# Fitting a helical minibinder to ribosomal protein uS15

A surface rich in arginine and lysine poses an awkward chemical problem: a binder has to cover the nonpolar patches between the charges without stripping those charges of water and leaving them unpartnered. Here that surface belonged to the bacterial small ribosomal subunit protein uS15, and the binder was a 90-residue helical miniprotein. Every structure and binding outcome described here was computed rather than measured.

Target sequence: MITTEERKTAFEPFKQHKTDTGSTPVQISILTQRINHLAKHLETNKKDHSSRLGLLKLVGQRRRLLNFLNQTNEKQYKKVLSELKLRK

Starting design: SEKYEELFVKVIDRLIDLQISEDADEKYLAEAQELMDEIIDLYAEMLVRSNNGEDIEKLAKKFLKKVARLEKLMAKEEKARAAKKAARNQ

Structure prediction before any mutation:
Amino acid sequence: MITTEERKTAFEPFKQHKTDTGSTPVQISILTQRINHLAKHLETNKKDHSSRLGLLKLVGQRRRLLNFLNQTNEKQYKKVLSELKLRK
Amino acid sequence: SEKYEELFVKVIDRLIDLQISEDADEKYLAEAQELMDEIIDLYAEMLVRSNNGEDIEKLAKKFLKKVARLEKLMAKEEKARAAKKAARNQ
């Protein structure tokens, strides 16, 4: 589950101004946090078929946004990819 | 890791397309659905371990084998469906 404070933390690396919350990198960061939460949930709740479909949907959505960003702003795309790798 | 996500999305999109097809062979789709569930669970576990900085090589090998089985199963369905359509047109 993503709280307001967690959303703010996810936004900080991708801020382009103080209140930017709707840009493509911000949406990708939010989706990444939701994907990670859902994957953790599935580790302990494997009978939850709706969560499985949810994971597929979120991954597909993030991939579409990443493809869009790669086509329109390669510099931001590389920055977002670096952020995703920091999830380690 | 990006290649695993790309493969995951591709194979699942193909299965969803088969699930909504009016003339798909349900025998193959039921077995494919079971493989899909296993693939999703493996992918989720790979994500959790990767986020923890853990090695995923063994999981990735299992994931790739399951994906290959699913792809073969869907190819068999495609051939069976095409053969049925050819027989009807005779």

Each variant was built on the current lead, the best design so far, and compared with it. Only mutations from improved variants were carried forward.

## The central contacts of helices 1 and 2

The predicted affinity of the I12W variant came out behind that of the starting design. On binder helix 1, I12 had rested against target L56. The indole may have been too bulky there, but the variant could not be placed reliably enough to tell.

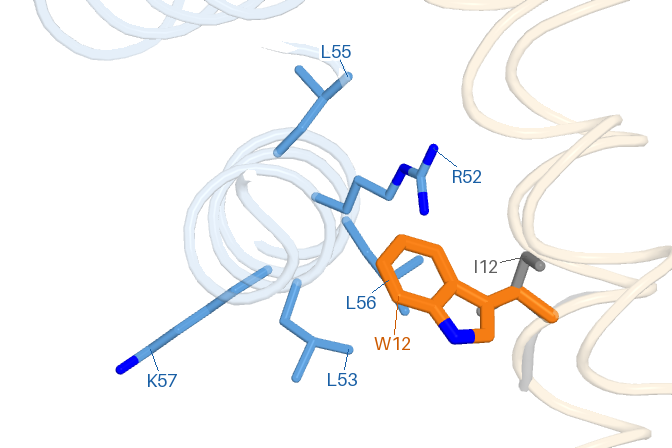
I12W overlaid on the earlier pose near target L53, L55 and L56, with the old side chain gray, the new one orange and target residues blue. The close-ups each come from a single predicted structure, whose polar contacts are dashed; only those that persist from model to model count as bonds in the text.

For E5R with N51L, the prediction was weaker binding. Binder E5 had lain against target V59 and paired with R62, while binder N51 had hydrogen-bonded to target N36. No dependable pose emerged. Either the charge reversal or the loss of the amide could have been responsible.

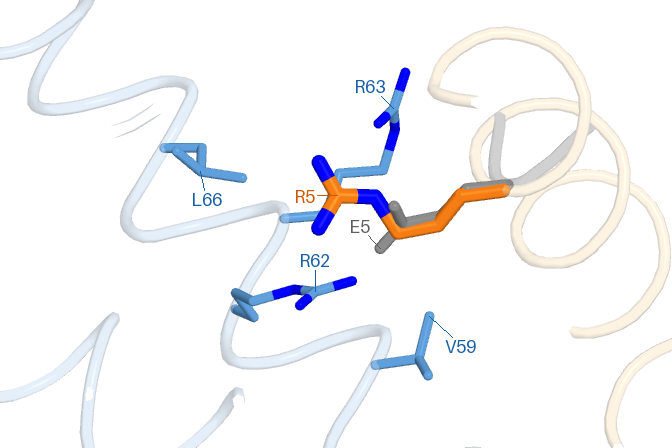
E5R overlaid on the earlier pose beside target V59, R62, R63 and L66.

With I16V and D41N, the upshot was better predicted binding, and this became the current lead. Binder residue 16 only grazed target L56 before and after. Binder residue 41 exchanged a salt bridge to target R52 for a hydrogen bond to the K46 backbone, and binder E5 gained a salt bridge to target R63. An amide is cheaper to bury than a carboxylate, which may have helped, but neither mutation was tested alone.

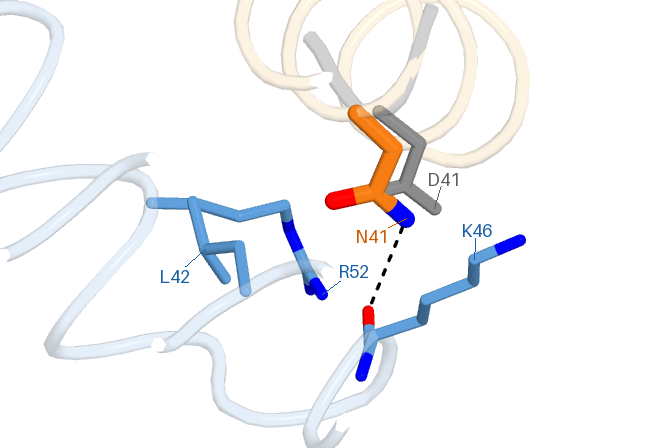
D41N with target L42, K46 and R52.

Following I12V and V48G, the complex showed severely impaired predicted binding and had no reliable pose. Binder I12 had touched target L56, and V48, on binder helix 2, had covered target A39 and K40. Glycine would remove that cover and could loosen the helix, though its share of the damage was not isolated.

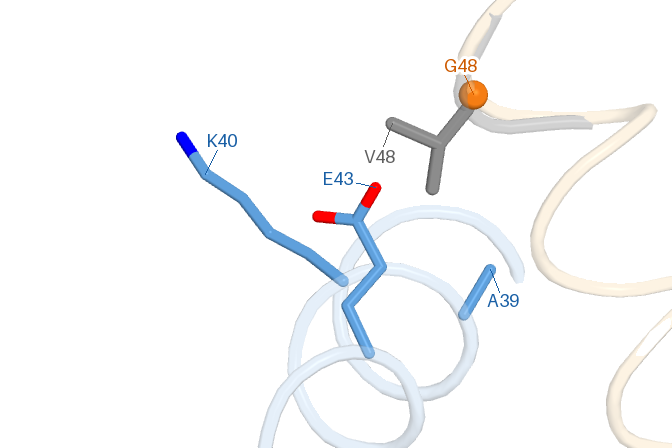
V48G overlaid on the earlier pose near target A39, K40 and E43.

## Along helix 1

The modelled affinity of the E6D and R81Q variant came out about even with the current lead, which stayed in place. The shorter acid kept its salt bridge to target R63, and position 81, on binder helix 3, made no lasting contact either way. Binder V16, Q19 and I20 picked up target F14, R7 and F11 respectively, while binder E5 lost its bridge to R63, with no evident net benefit.

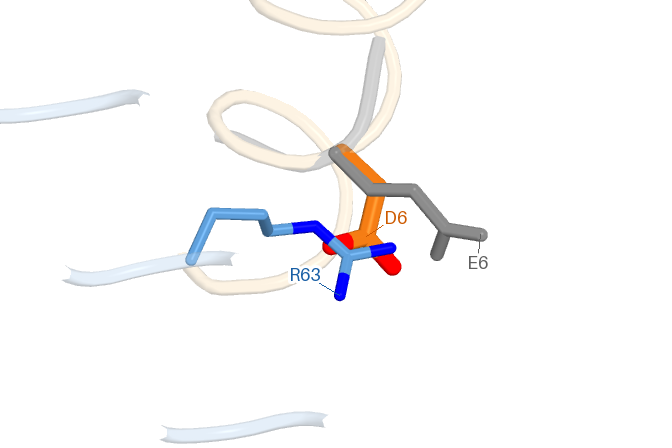
E6D beside target R63, with the old binder overlaid on the new pose.

For L15Y, the prediction was improved binding, and the tyrosine was kept. The leucine had made no persistent contact, whereas Y15 lay against target F11, suggesting that the longer aromatic side chain reached a ring that leucine could not. Nearby, binder V16 gained contact with target K15, and binder Q19 and S21 made backbone hydrogen bonds to target R7.

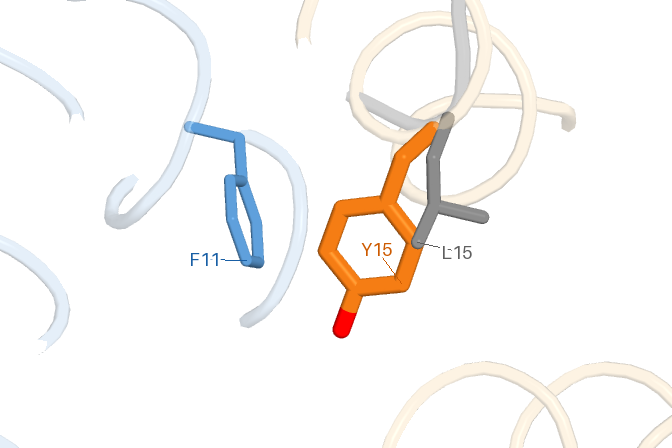
L15Y beside target F11, with the old binder overlaid on the new pose.

Put simply, the I12W and D17G variant was predicted to bind worse. Binder W12 reached target L53 as well as L56, but G17 gave up a salt bridge to target K15, and binder V16 also lost that lysine. Tryptophan had already done poorly alone, so both mutations may have contributed.

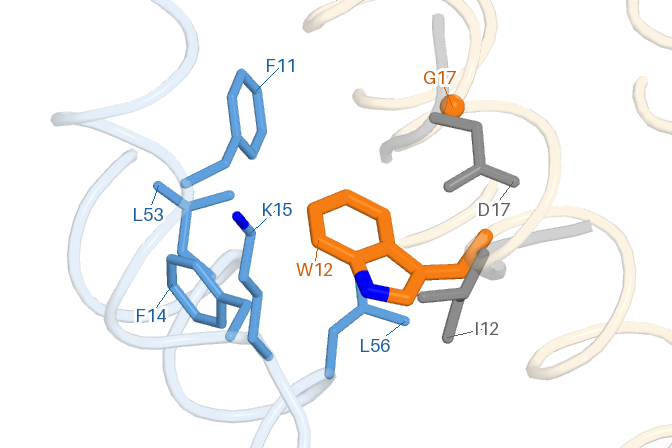
I12W and D17G with target F11, F14, K15, L53 and L56.

## The nonpolar face shared by both helices

Following E5F and A44S, modelled binding was greatly impaired, with no trustworthy pose. Binder E5 had paired with target R62 and R63, and binder A44 had sat against target A39 and L42. The variant removed a charge from a basic patch and added a hydroxyl to a nonpolar one, and either could have been costly.

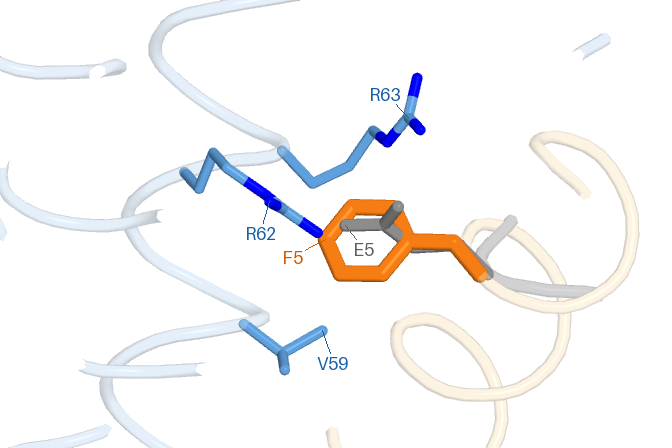
E5F overlaid on the earlier pose near target V59, R62 and R63.

The computed affinity of A44I fell behind that of the current lead. The isoleucine retained target A39 and L42 and added L55, but neighbouring contacts shifted. Binder D37 stopped lying against target R52 and binder N41 left the target K46 backbone, both forming hydrogen bonds with R52 instead. The branched side chain probably disturbed the seating of helix 2.

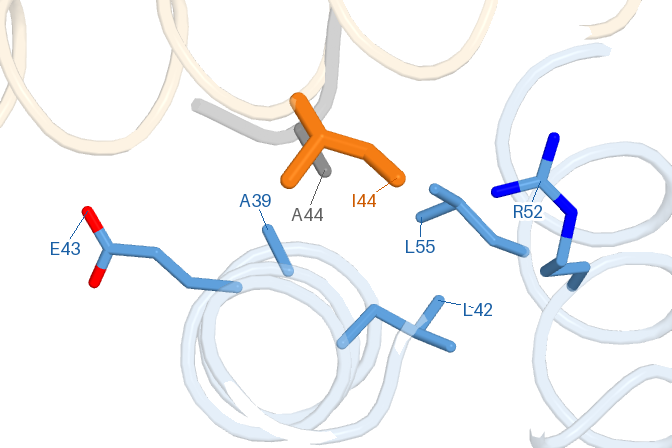
A44I among target A39, L42, E43, R52 and L55.

For F8I with V16L, the prediction was weakened binding. Binder F8 had spanned target L56 and V59, whereas I8 merely brushed V59. Binder L16 kept the valine's contacts with target F11, F14 and K15, but binder Y15 lost F11. The missing ring at 8 and crowding at 16 were both plausible causes.

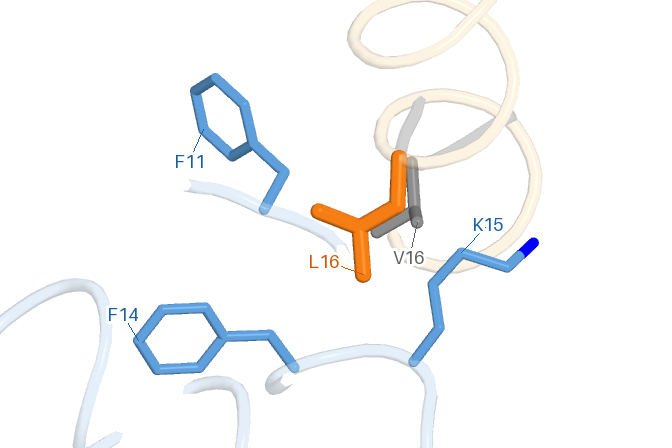
V16L with target F11, F14 and K15.

The story with S21T and I40D was far worse predicted binding and no credible pose. In a binder loop, S21 had made a backbone hydrogen bond to target R7, while I40 on helix 2 had leaned on target R52 and L56. Burying a carboxylate against leucine seemed the likelier culprit, even with arginine nearby, but the mutations were not separated.

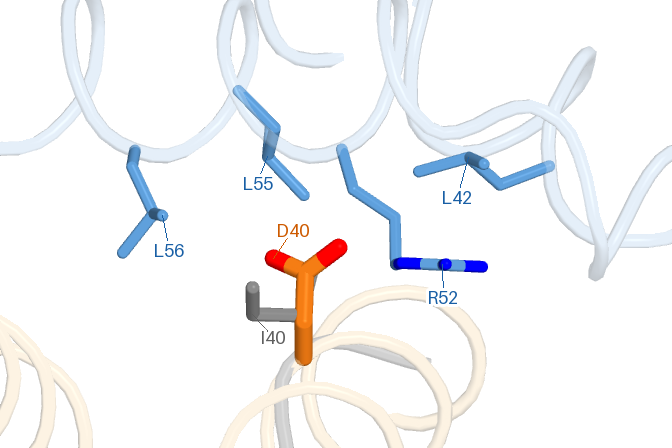
I40D overlaid on the earlier pose among target L42, R52, L55 and L56.

## Around target R63

Following V9I, the complex showed impaired predicted binding. Like the valine, binder I9 touched target V59 and R63, but binder E6 lost its salt bridge to R63. The extra carbon found no new partner and may have crowded helix 1 against the target.

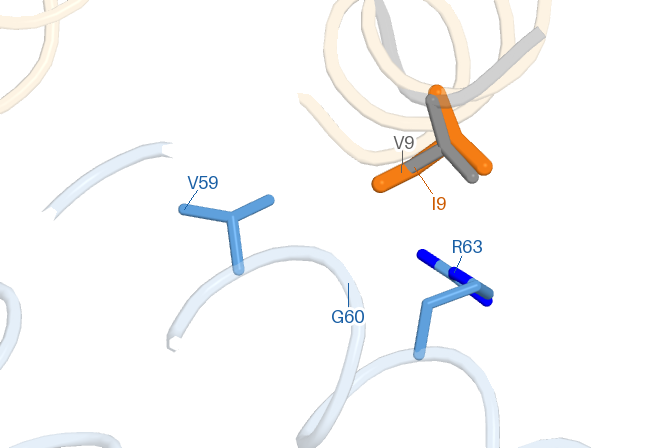
V9I with target V59, G60 and R63.

The predicted affinity of the E5Q and F8N variant came out far behind, and its pose was uncertain. Glutamine could not reproduce the salt bridges to target R62 and R63, and asparagine offered little nonpolar surface to target L56 and V59. Losing these adjacent interactions together probably explained the size of the drop.

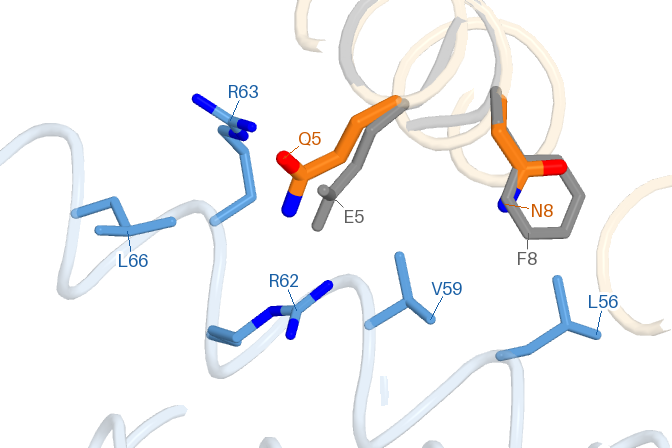
E5Q and F8N overlaid on the earlier pose near target L56, V59, R62 and R63.

For E2W with E45H, the prediction was essentially unchanged binding, so neither was kept. Binder E2 had bonded to target R63 and Y77, whereas W2 lay against target R87 with a hydrogen bond between their backbones. Binder residue 45 went from skimming target K46 to skimming E43. Binder E6 lost its bridge to target R63 and binder F8 lost target L56, perhaps cancelling any gain.

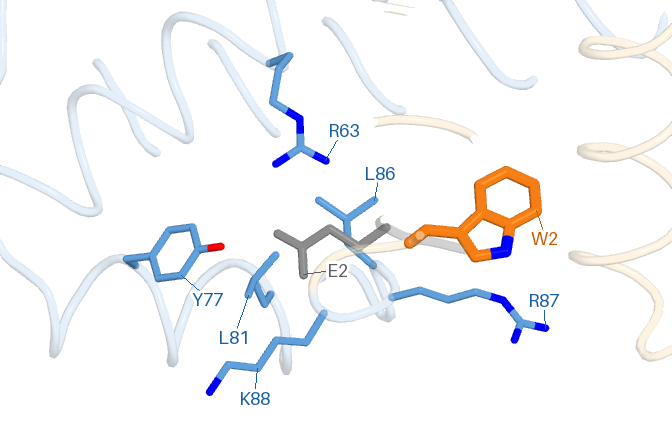
E2W with target R63, Y77, L81 and R87.

As for E6K with E45L, it was expected to bind better, and it became the current lead. On binder helix 2, L45 settled against target E43, where the glutamate might have been repelled. Binder K6 lay along target R63, replacing a salt bridge with neighbouring positive charges. That contact did not explain a gain, and the lysine may simply have been tolerated.

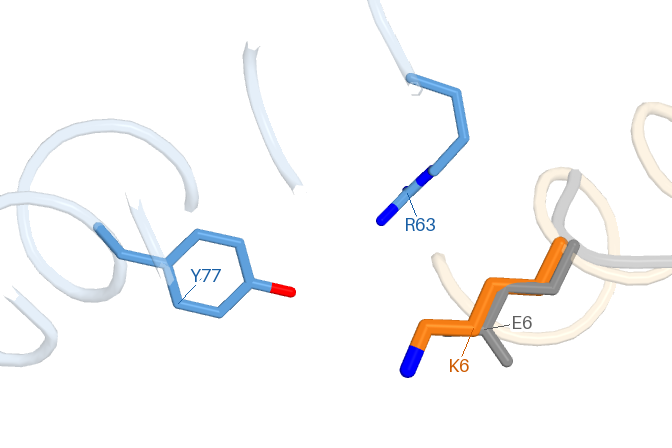
E6K with target R63 and Y77.

Following V9A and I12G, the complex showed improved predicted binding, and both were kept. Binder A9 retained target R63 but not V59, and binder G12 scarcely reached target L56. Binder E5 lost target V59 and R62, and binder M36 lost target L56. In exchange, binder D13 formed a salt bridge with target R64 and binder I40 reached target L55. The smaller side chains may have let the helices settle differently, though neither mutation could be credited alone.

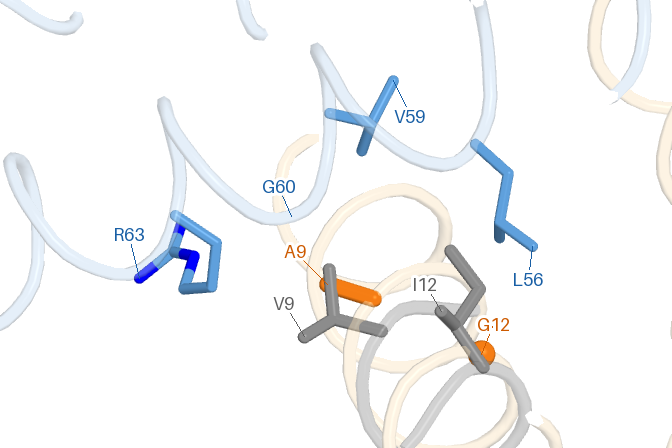
V9A and I12G with target L56, V59, G60 and R63.

## The interface as a whole

That variant was the best overall, with far better predicted binding than the start. It carried E6K, V9A, I12G, L15Y, I16V, D41N and E45L.

Final design: SEKYEKLFAKVGDRYVDLQISEDADEKYLAEAQELMDEIINLYALMLVRSNNGEDIEKLAKKFLKKVARLEKLMAKEEKARAAKKAARNQ

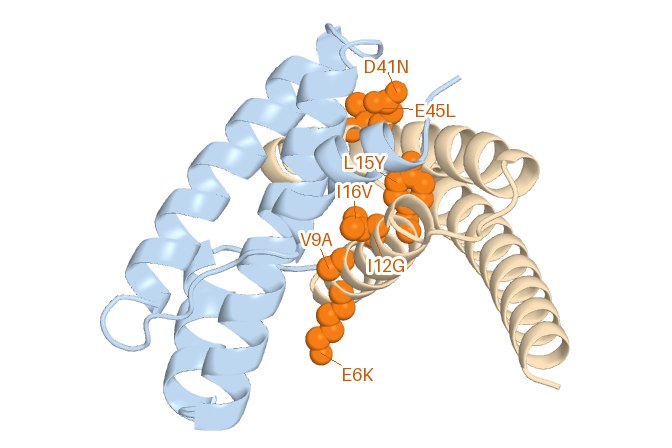
The final complex, with the target pale blue, the binder pale orange and the side chains that differ from the start as orange spheres.

The predictions favored a nonpolar face across helices 1 and 2, bordered by polar partners. On helix 1, that meant aromatic rings at binder position 15, against target F11, and probably at position 8, over target L56 and V59. Small residues did well together at binder positions 9 and 12. On helix 2, the preferred design had I40 against target R52, L55 and L56, a compact A44 against target A39 and L42, L45 beside target E43, and V48 over target A39 and K40.

Around that face, the best model paired binder E2 and E5 with target R63, and binder D13, D17, E22 and D37 with target R64, K15, K8 and R52 respectively. The binder amides N41 and N51 supplied hydrogen bonds. Not every salt bridge was needed, since improved variants gave up those at binder positions 6 and 41.

The predictions argued most directly against extra bulk at binder positions 9, 12 and 44. On the less certain evidence of paired mutations, they also disfavored removing the acid at 5, putting polar side chains at 8, 40 or 44, and cutting 17 or 48 back to glycine.